Side-chain substitutions in a minibinder against a Pseudomonas DUF1652 protein

The target, a DUF1652 domain-containing protein from Pseudomonas: MALNHSEIERLFAKHMPICSCQAKSHDDGTTTLRFTHRDTHDTLTLDAMPDGQLQTERSIQRLCLTLEGEFTSLLARRDAPASRHG

The starting minibinder, 93 residues long: EEEEEEEEEEELEEELEELLDEAIIDIYQAAGDEEAFKKARKKAKEKIRKFAAKNPSAKGLASSYEKAVDIYAEIFEQLRRKKEEAEEEKKKQ

Co-folded model of the target and the binder:
């Protein structure tokens, strides 16, 4: 069964609660995923994620584990005042 | 009855899952070296292409996994770049 956007976003929230996820499917069989860190509002956009990689909880968990480890490294950078607008 | 197409599809998908898991590890371990990173990414896609050539019924599925390799590689590149920017900012403190 194919997962819809709400189910995909829910699974990402379950496995990676530090971020929110927004999914947007495209006609070419891919989905754009936008992850926004809840505290910093940093975003990570993954263009053209194949829909097949979003059909199972296993694939979503894999992505979450990858992102969570790397997001933790990015959050350690927050010690510096990097919020410059311009 | 010898109609095991559903079991064969699951086996093919599981092999592609293993190829992707291997690719992610190889690409992650190579993230500190641009040459090794490019080689790991290219090699992972070639392994998936070879699998698809041997298993034509999995060609569409394999194409999805080739794209997944590129997505995971892009994740590591974006995060590496952001980490380098953070280190540059720390040096200015």
């Amino acid at each position: 069964m194919a997962l819809n956007h709400s189910e995909i976003e829910r699974l990402f929230a379950k496995h990676m609660p530090i971020c929110s996820c927004q999914a947007k499917s495209h006609d070419d069989g891919t989905t754009t995923l936008r992850f926004t860190h809840r505290d910093t509002h940093d975003t990570l956009t993954l263009d053209a994620m194949p829909d097949g990689q979003l059909q199972t909880e296993r694939s979503i968990q894999r992505l979450c584990l990858t992102l969570e480890g790397e997001f933790t490294s990015l959050l350690a950078r927050r010690d510096a005042p990097a919020s410059r607008h311009g | 009855e010898e109609e095991e197409e559903e079991e064969e599809e699951e086996e093919l998908e599981e092999e592609l899952e293993e190829l992707l898991d291997e690719a992610i590890i190889d690409i992650y371990q190579a993230a500190g070296d641009e040459e090794a990173f490019k080689k790991a990414r290219k090699k992972a896609k070639e392994k998936i292409r070879k699998f698809a050539a041997k298993n034509p019924s999995a060609k569409g599925l394999a194409s999805s996994y080739e794209k997944a390799v590129d997505i995971y590689a892009e994740i590591f590149e974006q995060l590496r770049r952001k980490k380098e920017e953070a280190e540059e900012e720390k040096k200015k403190q």

On the target, the site includes a strand (L44 to L46), a loop (M49, P50) and helical residues from G52 to R78, where charged R58, R62, E70 and R77 lie among hydrophobic L63, L67, F71 and L74. The binder meets it with helix 1, including E17, L20, D21 and I24, and helix 3, including I71, Y72, I75, F76 and L79. Every structure and binding effect here is computed, not measured.

The first design changes the binder by E to Q at position 17, Y to H at 28, I to M at 75 and A to Y at 86, and the predicted consequence is preserved binding. Q17 gives up salt bridges to target R58 and R62, but hydrogen-bonds to R62. H28 adds a hydrogen bond to target E70, M75 reaches target L44 and T66 as well as L46 and L67, and Y86 meets target R77 and R78. Gains and losses may cancel. The starting sequence remains the working design.

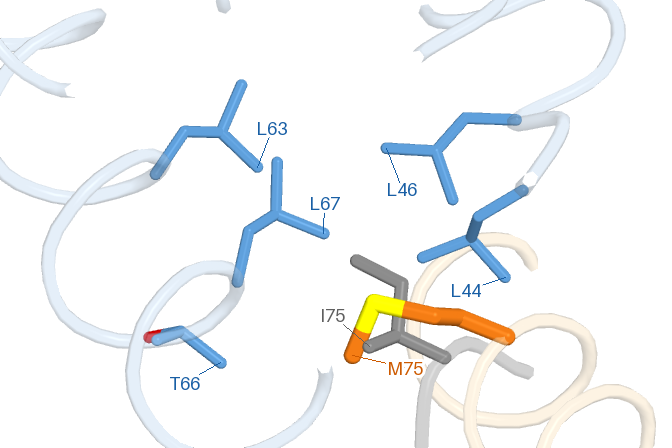
I to M at position 75 beside target L44, L46, T66 and L67, with the old side chain gray, the new one orange and the target's residues blue. Dashes in these pictures mark polar contacts in a single prediction; the description keeps to bonds found in a majority of the models.

Substituting S to N at position 64, Y to H at 72 and E to K at 74 improves predicted affinity. The smaller H72 ring still packs against target R62 and L63, but hydrogen-bonds to T66 where tyrosine bonded to the L63 backbone. N64 only grazes target Q53, and K74 makes no lasting contact. H72 is the plausible contributor, though it is not tested alone. All three enter the working design.

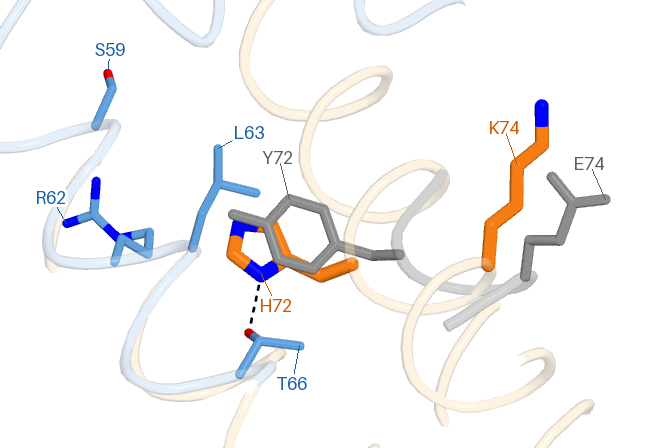
Y to H at position 72 and E to K at 74, with target R62, L63 and T66.

With E to L at position 14, I to G at 24 and K to E at 82, the binder behaves as a severely compromised one in prediction, with no reliable placement on the target. In the working design, E14 pairs with target R58, I24 packs against target R62, and K82 hydrogen-bonds to the target T43 backbone. Leucine cannot form a salt bridge, and glycine removes the packing side chain and may loosen helix 1. The substitutions are dropped.

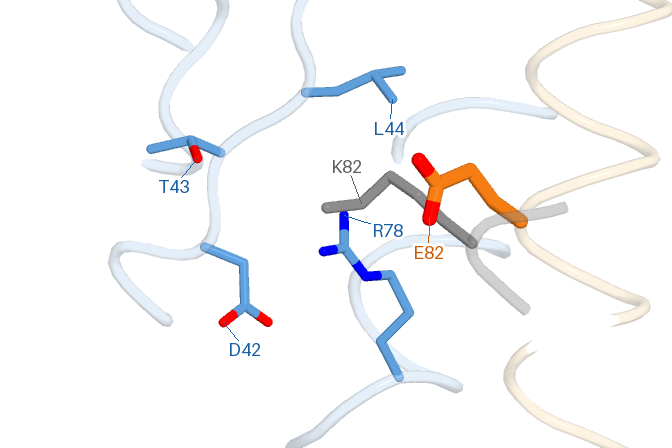
K to E at position 82, with target D42, T43 and L44.

Next come E to R at position 17, A to Y at 68, I to M at 71 and K to L at 82; relative to the working design, predicted binding deteriorates sharply. No dependable complex emerges, so explanations rest on the old contacts. R17 would put a positive charge where glutamate paired with target R58 and R62, and Y68 may crowd target Q53. M71 also reshapes the side chain resting on target M49 and P50. None is kept.

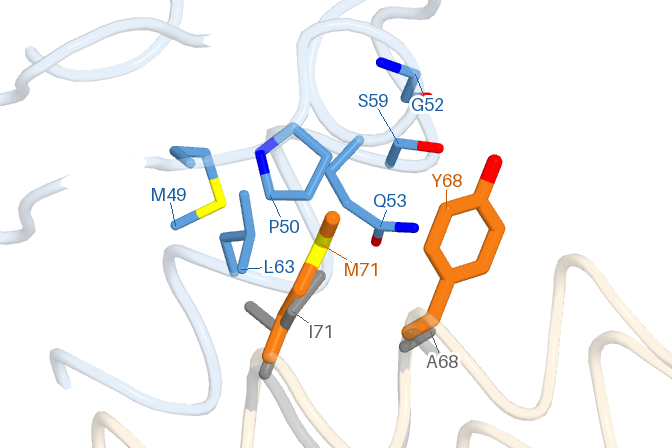
I to M at position 71 and A to Y at 68, overlaid on the earlier pose with target M49, P50 and Q53.

The variant with I to F at position 24, I to T at 71 and F to Y at 76 loses much of its predicted affinity. Its position on the target is unresolved. Each substitution alters a packing contact: a bulky ring against target R62, a smaller, polar group against target M49 and P50, and an added hydroxyl near target T66. Any could be responsible, and the working design stands.

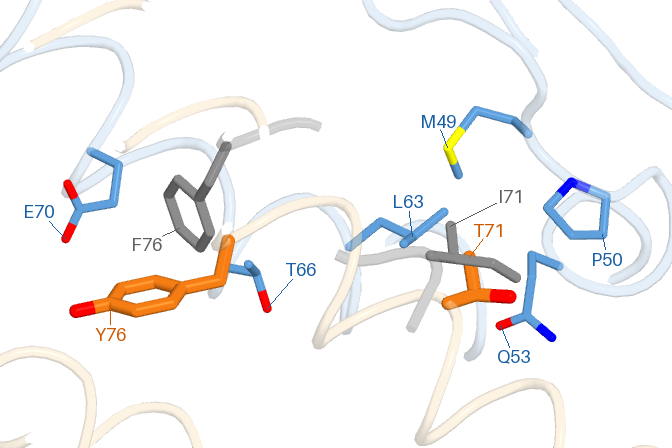
I to T at position 71 and F to Y at 76, with target M49, P50 and T66.

The sequence containing E to Y at position 17, L to W at 20 and A to N at 68 is predicted to bind far more loosely. It finds no convincing pose. Two large rings replace the acid and leucine that met target R58 and R62, so lost charge pairing and crowding are both plausible. N68 also adds bulk near target Q53. These are discarded.

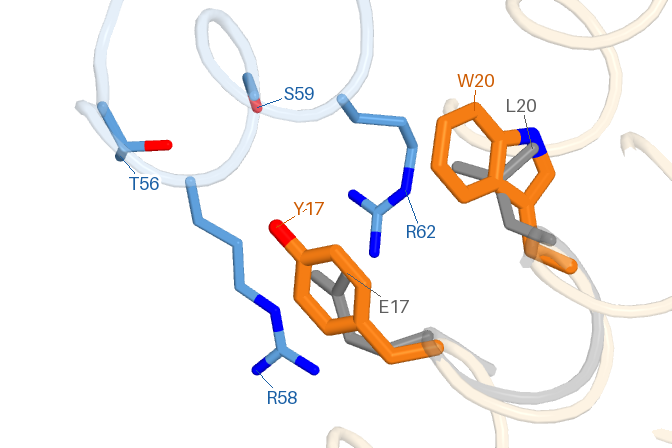
E to Y at position 17 and L to W at 20, overlaid on the earlier pose with target R58 and R62.

The computed consequence of A to G at position 68, on its own, is strengthened binding. Both residues merely brush target Q53, and the new contacts appear a helical turn away. Binder N64 now packs against target G52 and hydrogen-bonds to its backbone, while its own backbone bonds to Q53; binder I71 loses its Q53 contact. Removing the methyl group probably lets helix 3 settle closer here, outweighing glycine's usual cost to helix stability. G68 joins the working design.

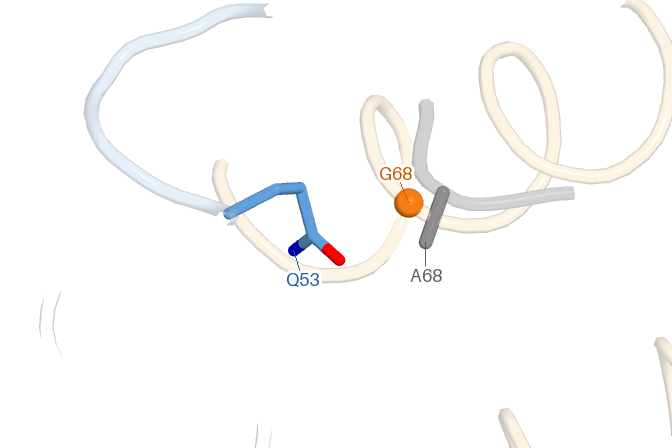
A to G at position 68, with target Q53.

Combining E to K at position 14, N to A at 64, H to F at 72 and Q to E at 78 greatly weakens predicted affinity. No trustworthy pose remains. K14 reverses a charge paired with target R58, A64 lacks the amide used at target G52 and Q53, and F72 cannot hydrogen-bond to target T66. E78 replaces a hydrogen-bond partner of the target T45 backbone. With so much polar chemistry altered, no one cause stands out, and nothing is retained.

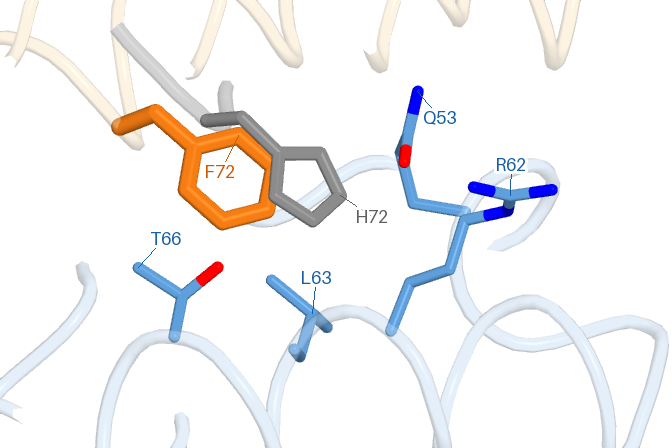
H to F at position 72, with target R62, L63 and T66.

A design with I to R at position 24 and N to D at 64 is modelled as a much poorer binder. R24 packs against target L65 instead of R62, perhaps avoiding the like charge. D64 loses the hydrogen bonds to target G52 and Q53; aspartate resembles asparagine in shape, but its charged side chain cannot donate a hydrogen bond. Binder K67 also leaves target P50. New packing elsewhere evidently does not compensate, and both substitutions are dropped.

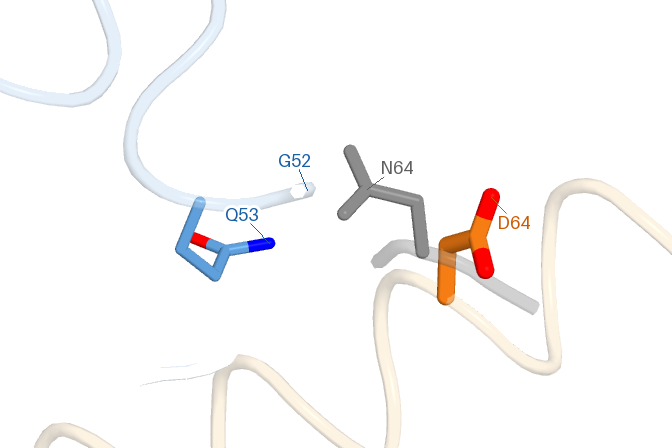
N to D at position 64, with target G52 and Q53.

For L to F at position 79 and K to R at 83, predicted binding improves on the working design. F79 keeps leucine's contacts with target L44, E70 and F71 and extends to L74, suggesting that a ring fills this largely hydrophobic patch better. R83 retains lysine's packing on target L74 and adds a salt bridge to E70, despite lying near the positive target R77. Binder Q78 loses its bond to target T45. The pair is carried forward, with credit shared.

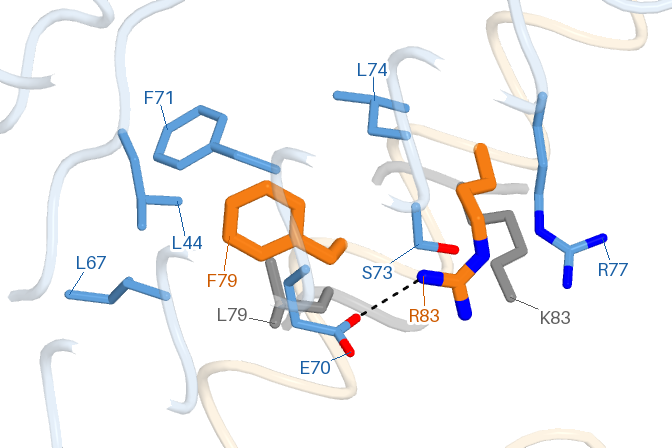
L to F at position 79 and K to R at 83, with target L44, E70, F71, L74 and R77.

The variant carrying E to Y at position 17, L to F at 20, H to Q at 72 and F to L at 79 suffers a large loss of predicted affinity. It has no well-defined pose. Leucine served at 79 in earlier working designs, so that reversion is an unlikely sole cause. Suspicion falls on the rings introduced beside target R58 and R62 and the ring removed from target L63 and T66. The working design is unchanged.

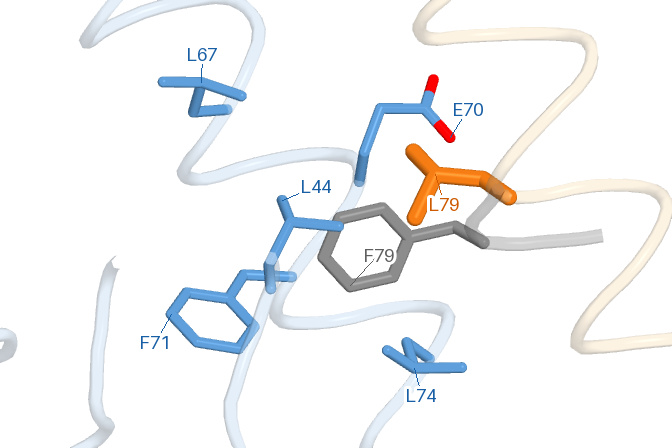
F to L at position 79, with target L44, E70, F71 and L74.

The sequence with L to M at position 20, H to E at 72, F to M at 76 and R to H at 83 is expected to bind more loosely. M20 still packs on target R62. E72 keeps the hydrogen bond to target T66 but loses the packing on R62 and L63, suggesting that the bond alone is not enough. M76 only skims target T66 and E70, and H83 forfeits the E70 salt bridge. The set is not adopted.

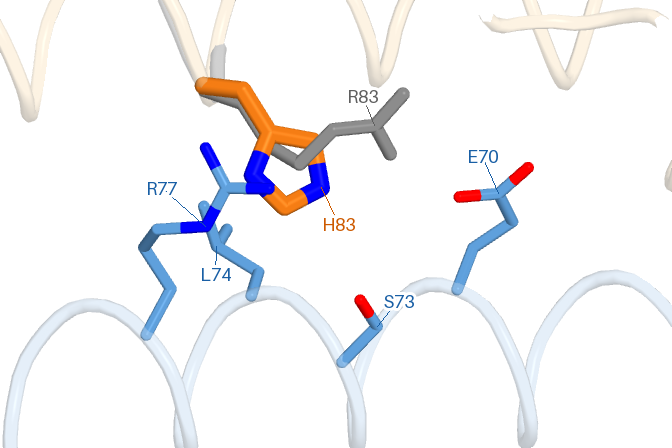
R to H at position 83, with target E70, S73, L74 and R77.

Substituting E to D at position 17, K to L at 82, A to L at 86 and E to D at 87 results in stronger predicted binding. D17 preserves the salt bridges to target R58 and R62, and L82 packs on target L74 as lysine did. L86 extends alanine's contact with target R78 to R77, while D87 forms a salt bridge with R77, which glutamate hardly reached. The gain plausibly comes from this end of helix 3. All four enter the working design.

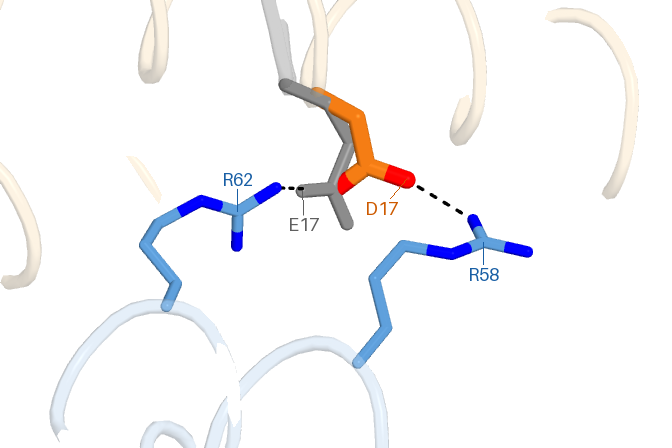
E to D at position 17, with target R58 and R62.

Making E to D at position 13, I to K at 24, I to V at 75 and F to V at 76 sharply lowers predicted affinity. The binder cannot be placed with confidence. E13 scarcely met target T56, but K24 would bring positive charge to target R62. The valines probably underfill the space against target L46, T66, L67 and E70, and they favor helices poorly. None is carried forward.

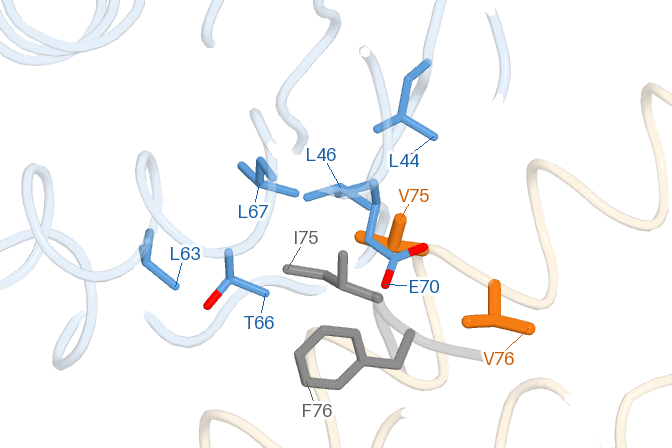
I to V at position 75 and F to V at 76, with target L46, T66, L67 and E70.

With only Q to T at position 78, the design is predicted to be about equivalent to the working design. Glutamine by now only grazes target L44, T45 and L46, and threonine grazes L44. There seems to be little to lose at this edge of the interface. Q78 stays.

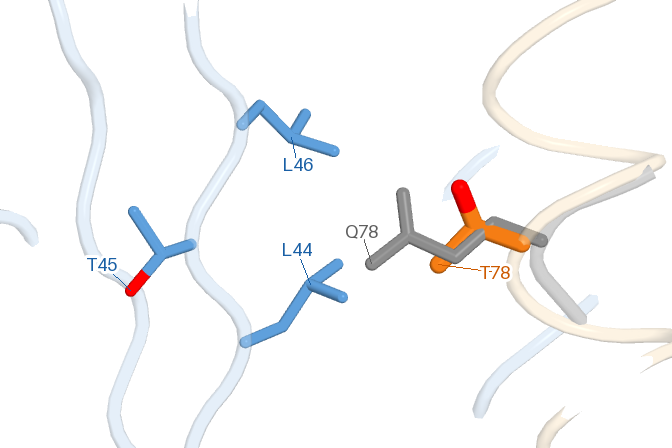
Q to T at position 78, with target L44, T45 and L46.

For D to Y at position 17, G to N at 68, H to N at 72 and F to T at 76, computed binding falls far below that of the working design. No credible pose is found. Y17 removes the charge facing target R58 and R62, N68 adds bulk where glycine appeared to allow a close approach, and N72 and T76 remove rings around target T66. All are set aside.

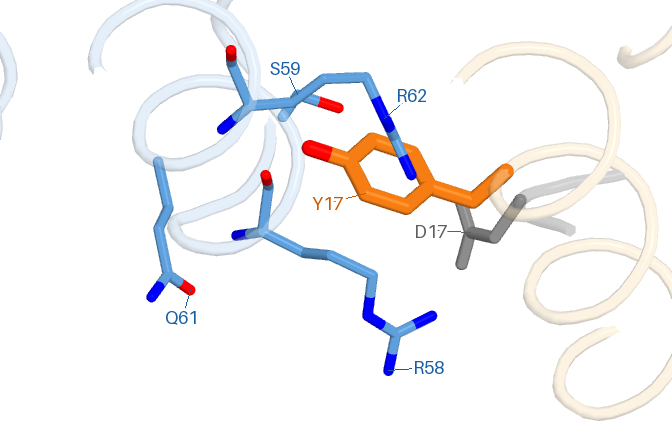
D to Y at position 17, overlaid on the earlier pose with target R58 and R62.

The variant with L to D at position 20, I to E at 71, I to T at 75 and F to N at 79 loses affinity heavily in prediction. Its placement is uncertain. Polar groups replace hydrophobic side chains that packed against target R62, M49, L46, L67 and F71, among others. Burying them would cost favorable contacts with water, which probably explains the loss. The working design is retained.

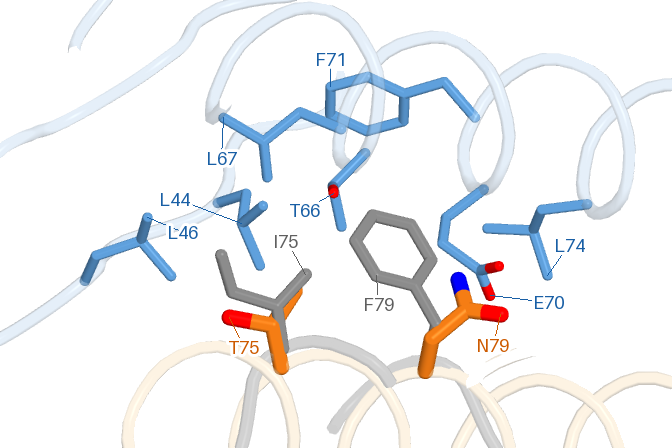
F to N at position 79 and I to T at 75, overlaid on the earlier pose with target L44, L46, L67 and F71.

The best design overall carries D17, N64, G68, H72, K74, F79, L82, R83, L86 and D87. It is predicted to bind far better than the starting sequence, with a confidently modelled interface.

Its sequence is: EEEEEEEEEEELEEELDELLDEAIIDIYQAAGDEEAFKKARKKAKEKIRKFAAKNPSAKGLASNYEKGVDIHAKIFEQFRRLREELDEEKKKQ

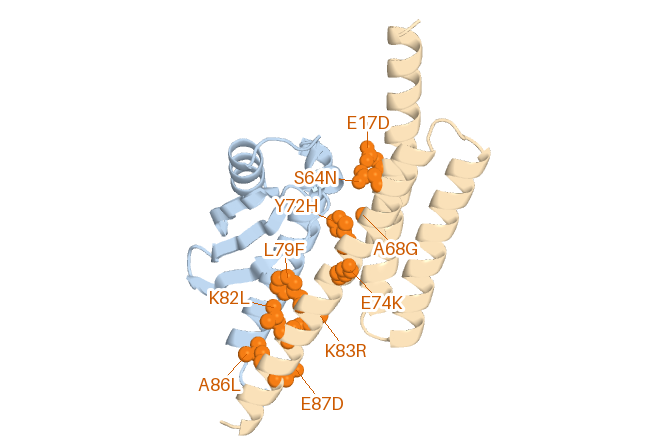
The final complex, with the target pale blue, the binder pale orange and side chains that differ from the start as orange spheres.

The predictions favor a hydrophobic center on binder helix 3: I71 against target M49 and P50, I75 against L46 and L67, F76 against T66 and E70, and F79 against L44, F71 and L74. Methionine appears tolerable at 75, but designs with smaller or polar residues across this center fare badly. Binder position 72 seems to want a ring that both packs and hydrogen-bonds, as histidine does. Near target G52 and Q53, the favored pairing is binder G68 with N64, and the gain from glycine is the only one isolated by a single substitution.

Around that center, the predictions favor complementary charge: binder D17 and D21 toward the target R58 and R62 pair, binder R83 toward target E70, and binder D87 toward target R77. Aliphatic side chains suit the neighboring surfaces, with binder L20 and I24 on target R62, and binder L82 and L86 along target L74, R77 and R78. Binder position 78 looks permissive. The features to avoid are positive charges or large rings on helix 1 facing the target arginines, bulk at 68 and loss of the amide at 64, though each of these warnings comes from designs with several substitutions at once.